Designing a three-dimensional grip on a nucleotidyltransferase domain, one mutation at a time

The most distinctive residue of this site is an aspartate on a strand of the target, crowded by three more aspartates. Together they form a strongly negative patch, and a binder that sits here has to answer that charge. The target is a polymerase beta nucleotidyltransferase domain-containing protein, a member of a family whose active-site aspartates typically hold metal ions.

Target sequence: MLDKDQSAKIVNFAKAYPEISAVYLFGSHALGHPRSKSDIDLGILFHKDMDAFTRISMETEISNLLKKDVDLVDMRKSSPFLCHQIYKYGKFIYHDGSNFPFQFRASSIREYLDTNYLRTKRRANRYG

The central aspartate is D41, and its neighbors are D39, D69 and D71. Around them the surface changes character. One target helix offers F53 and I56, which are greasy, along with the positively charged R55. Elsewhere lie the polar S79 and another greasy pair, F81 and L82.

The binder is a minibinder of 94 residues, built from helices.

Starting binder sequence: SKMLEEILRRVPREKRKEYLDLIDEAAEAAREEAEELAKKSPEEVEELKDEVLRELRREVRKEFRKKFGEGLPAAYGYLIQVVEEAYREALEAN

Folding the sequences together gives this model.
Amino acid sequence: MLDKDQSAKIVNFAKAYPEISAVYLFGSHALGHPRSKSDIDLGILFHKDMDAFTRISMETEISNLLKKDVDLVDMRKSSPFLCHQIYKYGKFIYHDGSNFPFQFRASSIREYLDTNYLRTKRRANRYG
Amino acid sequence: SKMLEEILRRVPREKRKEYLDLIDEAAEAAREEAEELAKKSPEEVEELKDEVLRELRREVRKEFRKKFGEGLPAAYGYLIQVVEEAYREALEAN
């Protein structure tokens, strides 16, 4: 999906921004089923809340570096469902060496399981 | 608002009406997408809401580039912020 050159460009980009704690590739490119016109989907974990202007500026910059359209998703503002998809089916591209990506992942997985447990429990009368 | 006034100063005077029209159109499209999604079950909404927003952003980006090119990053950023806020507010209200 991403070749080594594209991955290196993403890593170097992320290293230039202290605000970025981790980067994940997800969507069709991570699953090995890219359509020729699909955006590259990147989940970004920021250390702090980021405004839309800054996120869009980063999106434009990385799109120019990769010569492909990129969709940057702010993981702090994403649903537990999307974060679960990113963790389960995505690819870890970069982390800044802090514990934050692992702490956030643990918290996000817990929230996802709590939501999923409630849905499963409401259907429990179907188990024999 | 103060933010919009600052953004408009950066938009060529002859394109300001077109930009304001795009804001209104994109915000309305965002509300319509959210209202349509809200008709689904809560489980479906949770599974789809991020993807629907991502597709909406892609379409808005395409329209913005067509009309204004790539030399107006502040105007683009504000437009996306409006779209995301309209989408989330409409989804929450339904």
């Amino acid at each position: 999906m991403l070749d080594k050159d594209q991955s290196a460009k993403i890593v170097n980009f992320a290293k230039a921004y202290p605000e970025i704690s981790a980067v994940y590739l997800f969507g069709s490119h991570a699953l090995g089923h890219p359509r020729s016109k699909s955006d590259i989907d990147l989940g970004i974990l920021f250390h702090k809340d980021m405004d839309a202007f800054t996120r869009i500026s980063m999106e434009t910059e990385i799109s120019n570096l990769l010569k492909k359209d990129v969709d940057l998703v702010d993981m702090r503002k994403s649903s537990p469902f999307l974060c679960h998809q990113i963790y389960k089916y995505g690819k870890f591209i970069y982390h800044d060496g802090s514990n934050f990506p692992f702490q956030f992942r643990a918290s996000s997985i817990r929230e996802y399981l709590d939501t999923n447990y409630l849905r499963t429990k409401r259907r429990a009368n179907r188990y024999g | 608002s103060k933010m919009l006034e600052e953004i408009l100063r950066r938009v060529p005077r002859e394109k300001r009406k077109e930009y304001l029209d795009l804001i209104d159109e994109a915000a309305e499209a965002a509300r319509e997408e959210a209202e349509e999604l809200a008709k689904k079950s809560p489980e479906e909404v949770e599974e789809l809401k991020d993807e629907v927003l991502r597709e909406l952003r892609r379409e808005v980006r395409k329209e913005f580039r067509k009309k204004f090119g790539e030399g107006l990053p502040a105007a683009y950023g504000y437009l996306i912020q409006v779209v995301e806020e309209a989408y989330r507010e409409a989804l929450e209200a339904n």

Helix 3 of the starting binder carried a row of arginines, R54, R57, R58, R61 and R65, all forming salt bridges with the aspartate patch. On the same helix, D50 hydrogen-bonded to S79, while E46 and E47 lay against F81. Helix 4 covered the target's F53 and I56 and used E84 to pair with R55. Helix 1 added M3, resting on F53.

All structures and binding effects here were computed, not measured. Each mutant was compared with the running best, which at first was the starting binder.

The first mutant carried G77A, on helix 4 of the binder. Predicted binding was stronger, and G77A was carried forward in the new running best. The original glycine only grazed the target's F53 and I56, whereas A77 made firm contact with both. The added methyl group probably gave these two greasy residues a little more nonpolar surface to rest against.

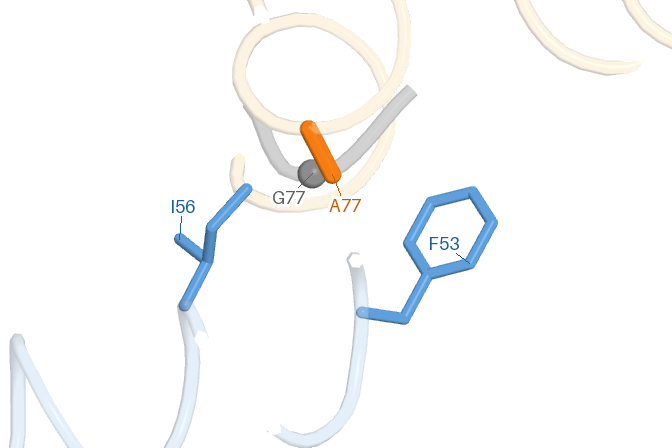
Close-up of G77A, with the old residue in gray, the new one in orange and the target's F53 and I56 in blue. The close-ups each come from a single predicted structure, whose polar contacts are dashed; some don't hold up in repeat predictions, and the text doesn't count them.

Next came E84K, further along helix 4. Predicted binding was far weaker, so the running best stayed as it was. E84 had formed a salt bridge with the target's R55. The mutant could not be placed with confidence, so no contact can be read for K84. The likely problem is charge: lysine sets a positive group where a negative one had faced an arginine.

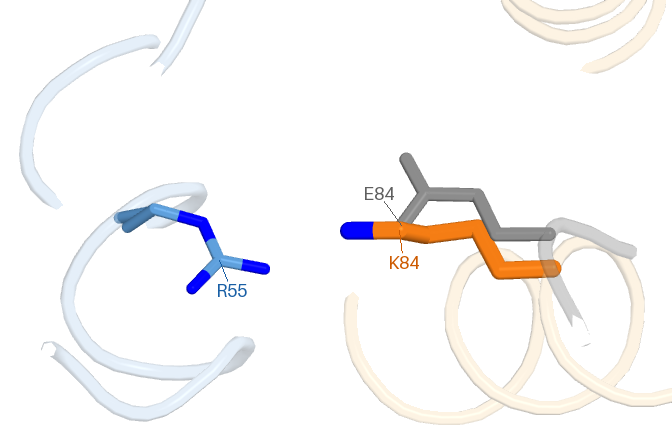
Close-up of E84K beside the target's R55.

The next mutant replaced a helix 3 arginine with tyrosine: R65Y. It was predicted to bind more weakly, and it was not kept. R65 had formed a salt bridge with the target's D69. Y65 only brushed T60, and the neighboring R61 no longer rested against D69. Tyrosine carries no positive charge, which probably left D69 less well answered.

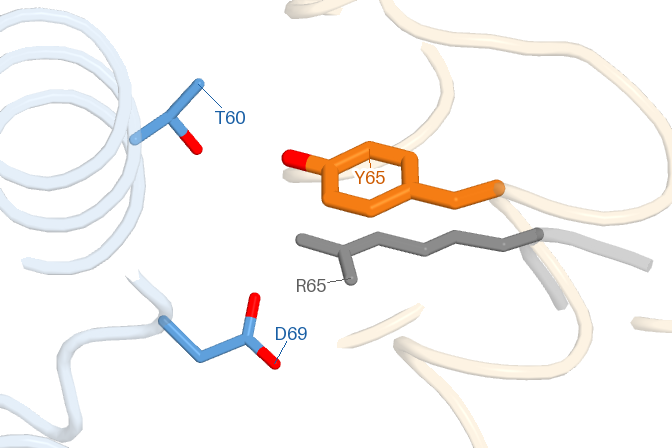
Close-up of R65Y, with the target's T60 and D69.

Two mutations on helix 3 were then made together, D50I and R65K. The pair's predicted binding was far weaker, and neither was carried forward. D50 had hydrogen-bonded to S79, both to its backbone and to its side chain, and had touched L82. R65 had paired with D69. Isoleucine's side chain cannot hydrogen-bond, while lysine at least keeps the positive charge, so D50I is the likelier culprit. Still, the mutant had no reliable placement, and the two effects were never separated.

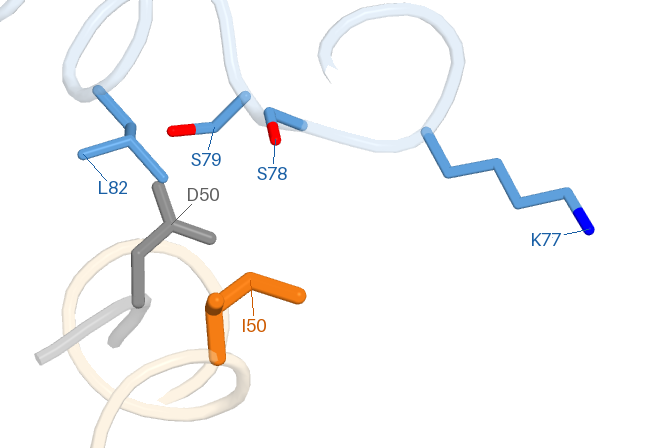
Close-up of D50I, with the target's K77, S78, S79 and L82.

R57E reversed a charge in the middle of helix 3. The result was far weaker predicted binding, and the running best did not change. R57 sat in a mixed setting: it formed a salt bridge with the target's D71 but also lay close to R55, a like charge. A glutamate might have suited R55, yet the model found no placement it could trust. Repulsion from D71 and the aspartates around it probably outweighed any gain.

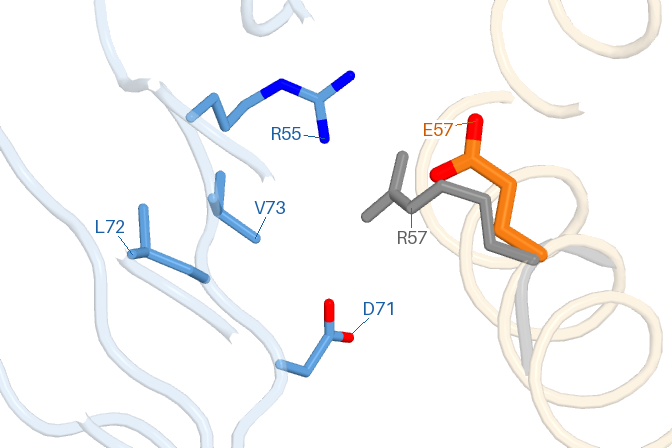
Close-up of R57E, with the target's R55, D71, L72 and V73.

The same R57E then returned alongside K15F, a mutation on helix 2. Predicted binding was again far weaker, and both mutations were dropped. K15 had held no steady contact with the target, and this mutant's position was as uncertain as that of R57E alone. Since R57E by itself had been just as damaging in kind, it is enough to account for the result. What K15F contributed cannot be told.

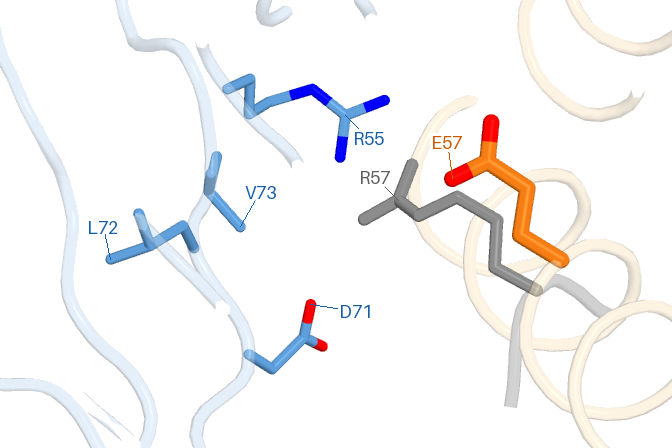
Close-up of R57E in the mutant that also carried K15F, with the target's R55, D71, L72 and V73.

E84D kept the charge at position 84 but shortened the side chain. Predicted binding was far weaker, and E84 stayed in the running best. D84 held no steady contact with the target, so the salt bridge to R55 was gone. Aspartate is one carbon shorter than glutamate, and it probably could not reach. Changes appeared elsewhere too: M3 came away from F53, and R61 gave up D69 for a salt bridge with the target's E59.

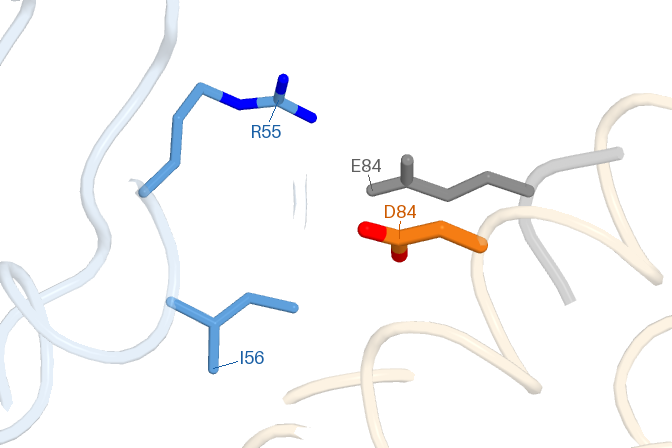
Close-up of E84D, with the target's R55 and I56.

Position 54, on helix 3, was changed from arginine to aspartate: R54D. This mutant was predicted to bind far more weakly and was set aside. R54 had bridged to both D41 and D71 while also lying against F26 of the target. With D54 the complex could not be modeled confidently. The simplest explanation is that a negative side chain was placed directly into the negative patch, where it would be repelled.

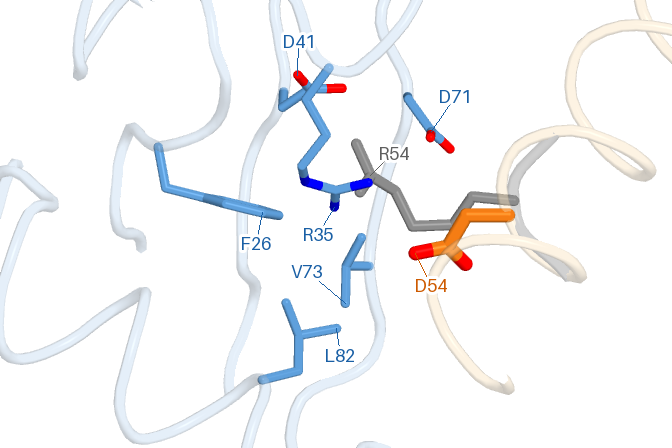
Close-up of R54D, with the target's F26, R35, D41, D71, V73 and L82.

At position 47, also on helix 3, E47R swapped a negative side chain for a positive one. Predicted binding was about the same, and the running best kept E47. Both E47 and R47 rested against the target's F81. That contact does not depend on a particular charge, which may be why the reversal mattered so little.

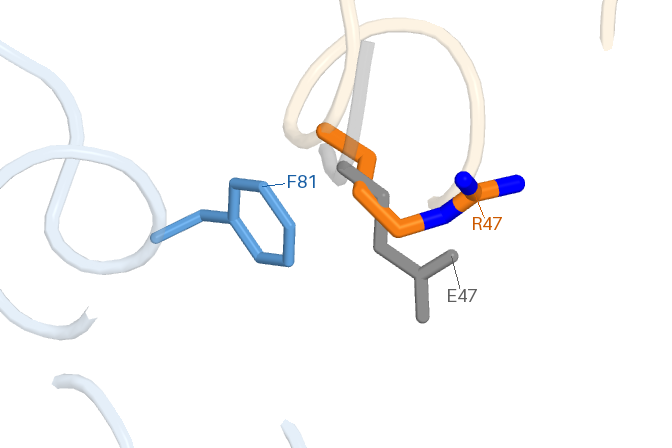
Close-up of E47R beside the target's F81.

The same position was then given a large aromatic side chain: E47W. Again there was no real change in predicted binding, and E47 remained. W47 still lay against F81 and also reached R119 of the target. The extra contact brought no visible benefit, and the contacts do not say why.

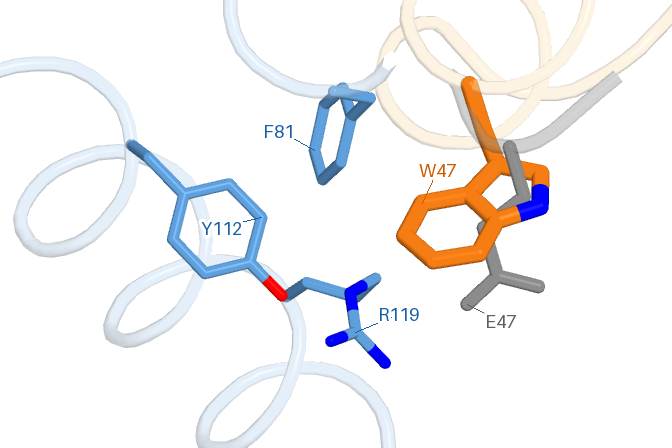
Close-up of E47W, with the target's F81, Y112 and R119.

M3R moved the focus to helix 1, replacing a greasy side chain with a charged one. Predicted binding was stronger, and M3R joined G77A in the running best. Both M3 and R3 lay against the target's F53, so this contact alone does not explain the gain. Arginine does have a long side chain that can cover an aromatic ring while its charged end remains free for other partners.

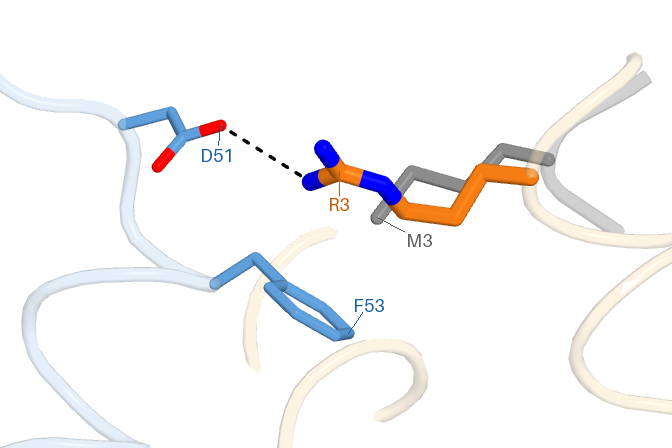
Close-up of M3R, with the old binder laid onto the new pose and the target's D51 and F53 shown.

The next mutant paired D50Q on helix 3 with Y76N on helix 4. Its predicted binding was far weaker, and neither mutation was kept. D50 had hydrogen-bonded to S79 and touched L82, while Y76 had covered the target's I56. Glutamine can still hydrogen-bond but lacks the negative charge, and asparagine is smaller and more polar than tyrosine. Either loss could have hurt. The pose was too uncertain to show which did.

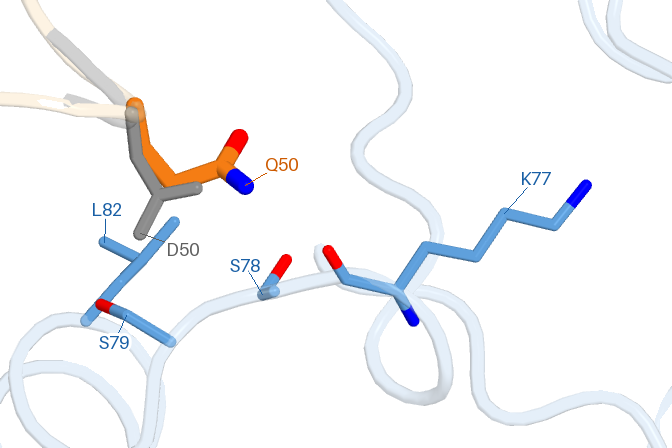
Close-up of D50Q, with the mutant laid onto the earlier design's pose and the target's K77, S78, S79 and L82 shown.

Q81R put a positive charge on helix 4. Predicted binding was weaker, and the running best kept its glutamine. Q81 had rested against the target's A52, and R81 did the same. The listed contacts therefore do not account for the loss.

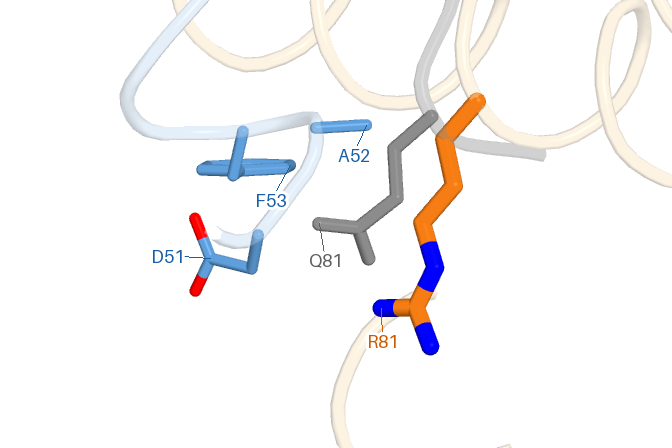
Close-up of Q81R, with the target's D51, A52 and F53.

Two helix 4 mutations followed together, A74G and E84T. Predicted binding was far weaker, and both were rejected. A74 had made only slight contact with F53, whereas E84 had held the salt bridge to R55. Threonine is uncharged and cannot replace that bridge, which probably did much of the harm. No dependable placement emerged, however, and A74G was not tested alone.

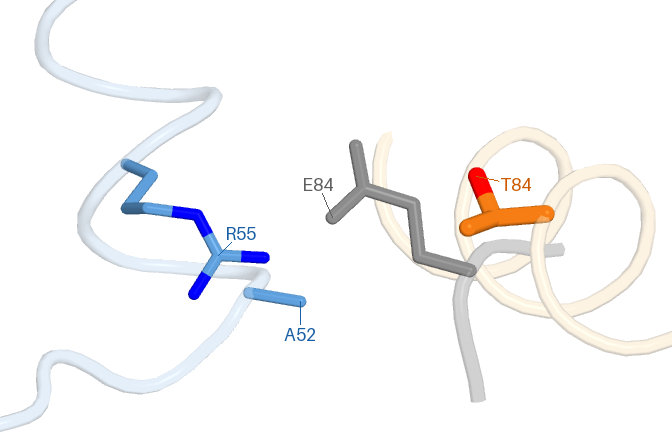
Close-up of E84T, with the target's A52 and R55.

Another pair combined E70R, in a loop, with I80G on helix 4. Predicted binding was stronger, and both mutations entered the running best. E70 had made no steady contact, while R70 came just within reach of D69. I80 had covered I56, and G80 hardly met it. Meanwhile R57 settled against I56 and exchanged its salt bridge with D71 for one with E59, and the backbone of E46 gained a hydrogen bond to S79. Replacing a negative charge with a positive one near the aspartates may have helped, but the two mutations were not separated.

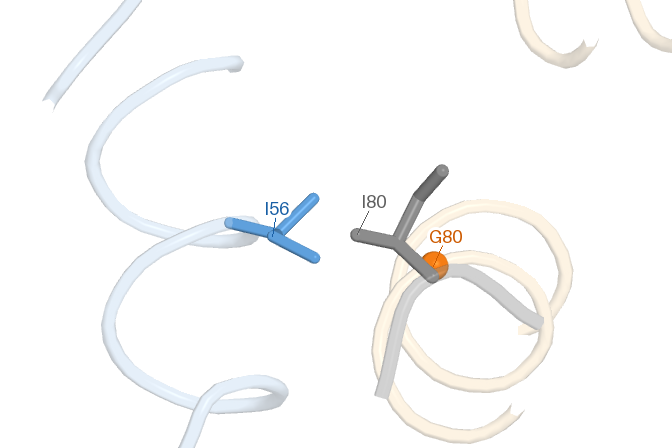
Close-up of I80G beside the target's I56.

P73D changed a proline at the start of helix 4 to aspartate. Predicted binding was about the same, so P73 was retained. The proline had only skimmed the target's T60, and D73 made a fuller contact with it. One more contact with a small polar residue was apparently not worth much here.

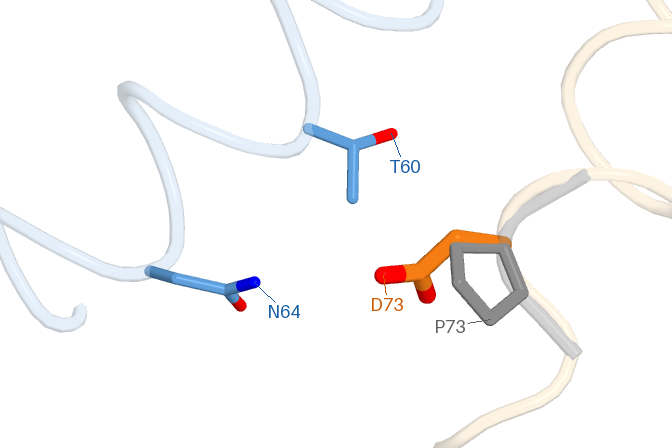
Close-up of P73D, with the target's T60 and N64.

The overall best was therefore the binder carrying M3R, E70R, G77A and I80G. Its predicted binding was far stronger than that of the starting design, and its interface was modeled with confidence.

Final binder sequence: SKRLEEILRRVPREKRKEYLDLIDEAAEAAREEAEELAKKSPEEVEELKDEVLRELRREVRKEFRKKFGRGLPAAYAYLGQVVEEAYREALEAN

In this final model, R3 formed a salt bridge with the target's D51 as well as lying against F53. R54, R58, R61 and R65 still answered the aspartate patch, D50 still held S79, and E84 still held R55.

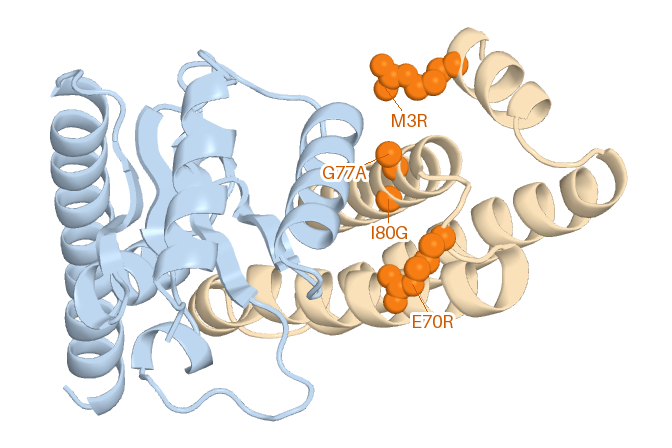
The whole final complex, with the target in pale blue, the binder in pale orange and the side chains that differ from the start as orange spheres.

What does this target want from a binder? Above all, the predictions favor positive side chains on helix 3 facing D39, D41, D69 and D71. Arginine at 54 and 57 should not give way to an acidic residue, and arginine at 65 was preferred to tyrosine. Lysine at 65 remains an open question, because it was tried only beside D50I. R58 and R61 make similar salt bridges but were never mutated.

Position 84 calls for the opposite charge, and for length. Glutamate pairs with R55, while lysine and the shorter aspartate were both far weaker on their own. Threonine fared no better, though it came with A74G. At position 50, aspartate looks valuable for its hydrogen bonds to S79, but both replacements were tested with a partner mutation, so that lesson is less certain.

Against F53 and I56, the predictions favor alanine over glycine at 77 and arginine over methionine at 3. Glutamine was preferred to arginine at 81. Isoleucine at 80 appears dispensable when E70R is also present, and Y76 was never tested alone. Positions 47 and 73 tolerated every change tried, so they offer freedom more than grip. The main things to avoid are a negative charge facing the aspartate patch and anything at 84 that gives up the salt bridge to R55.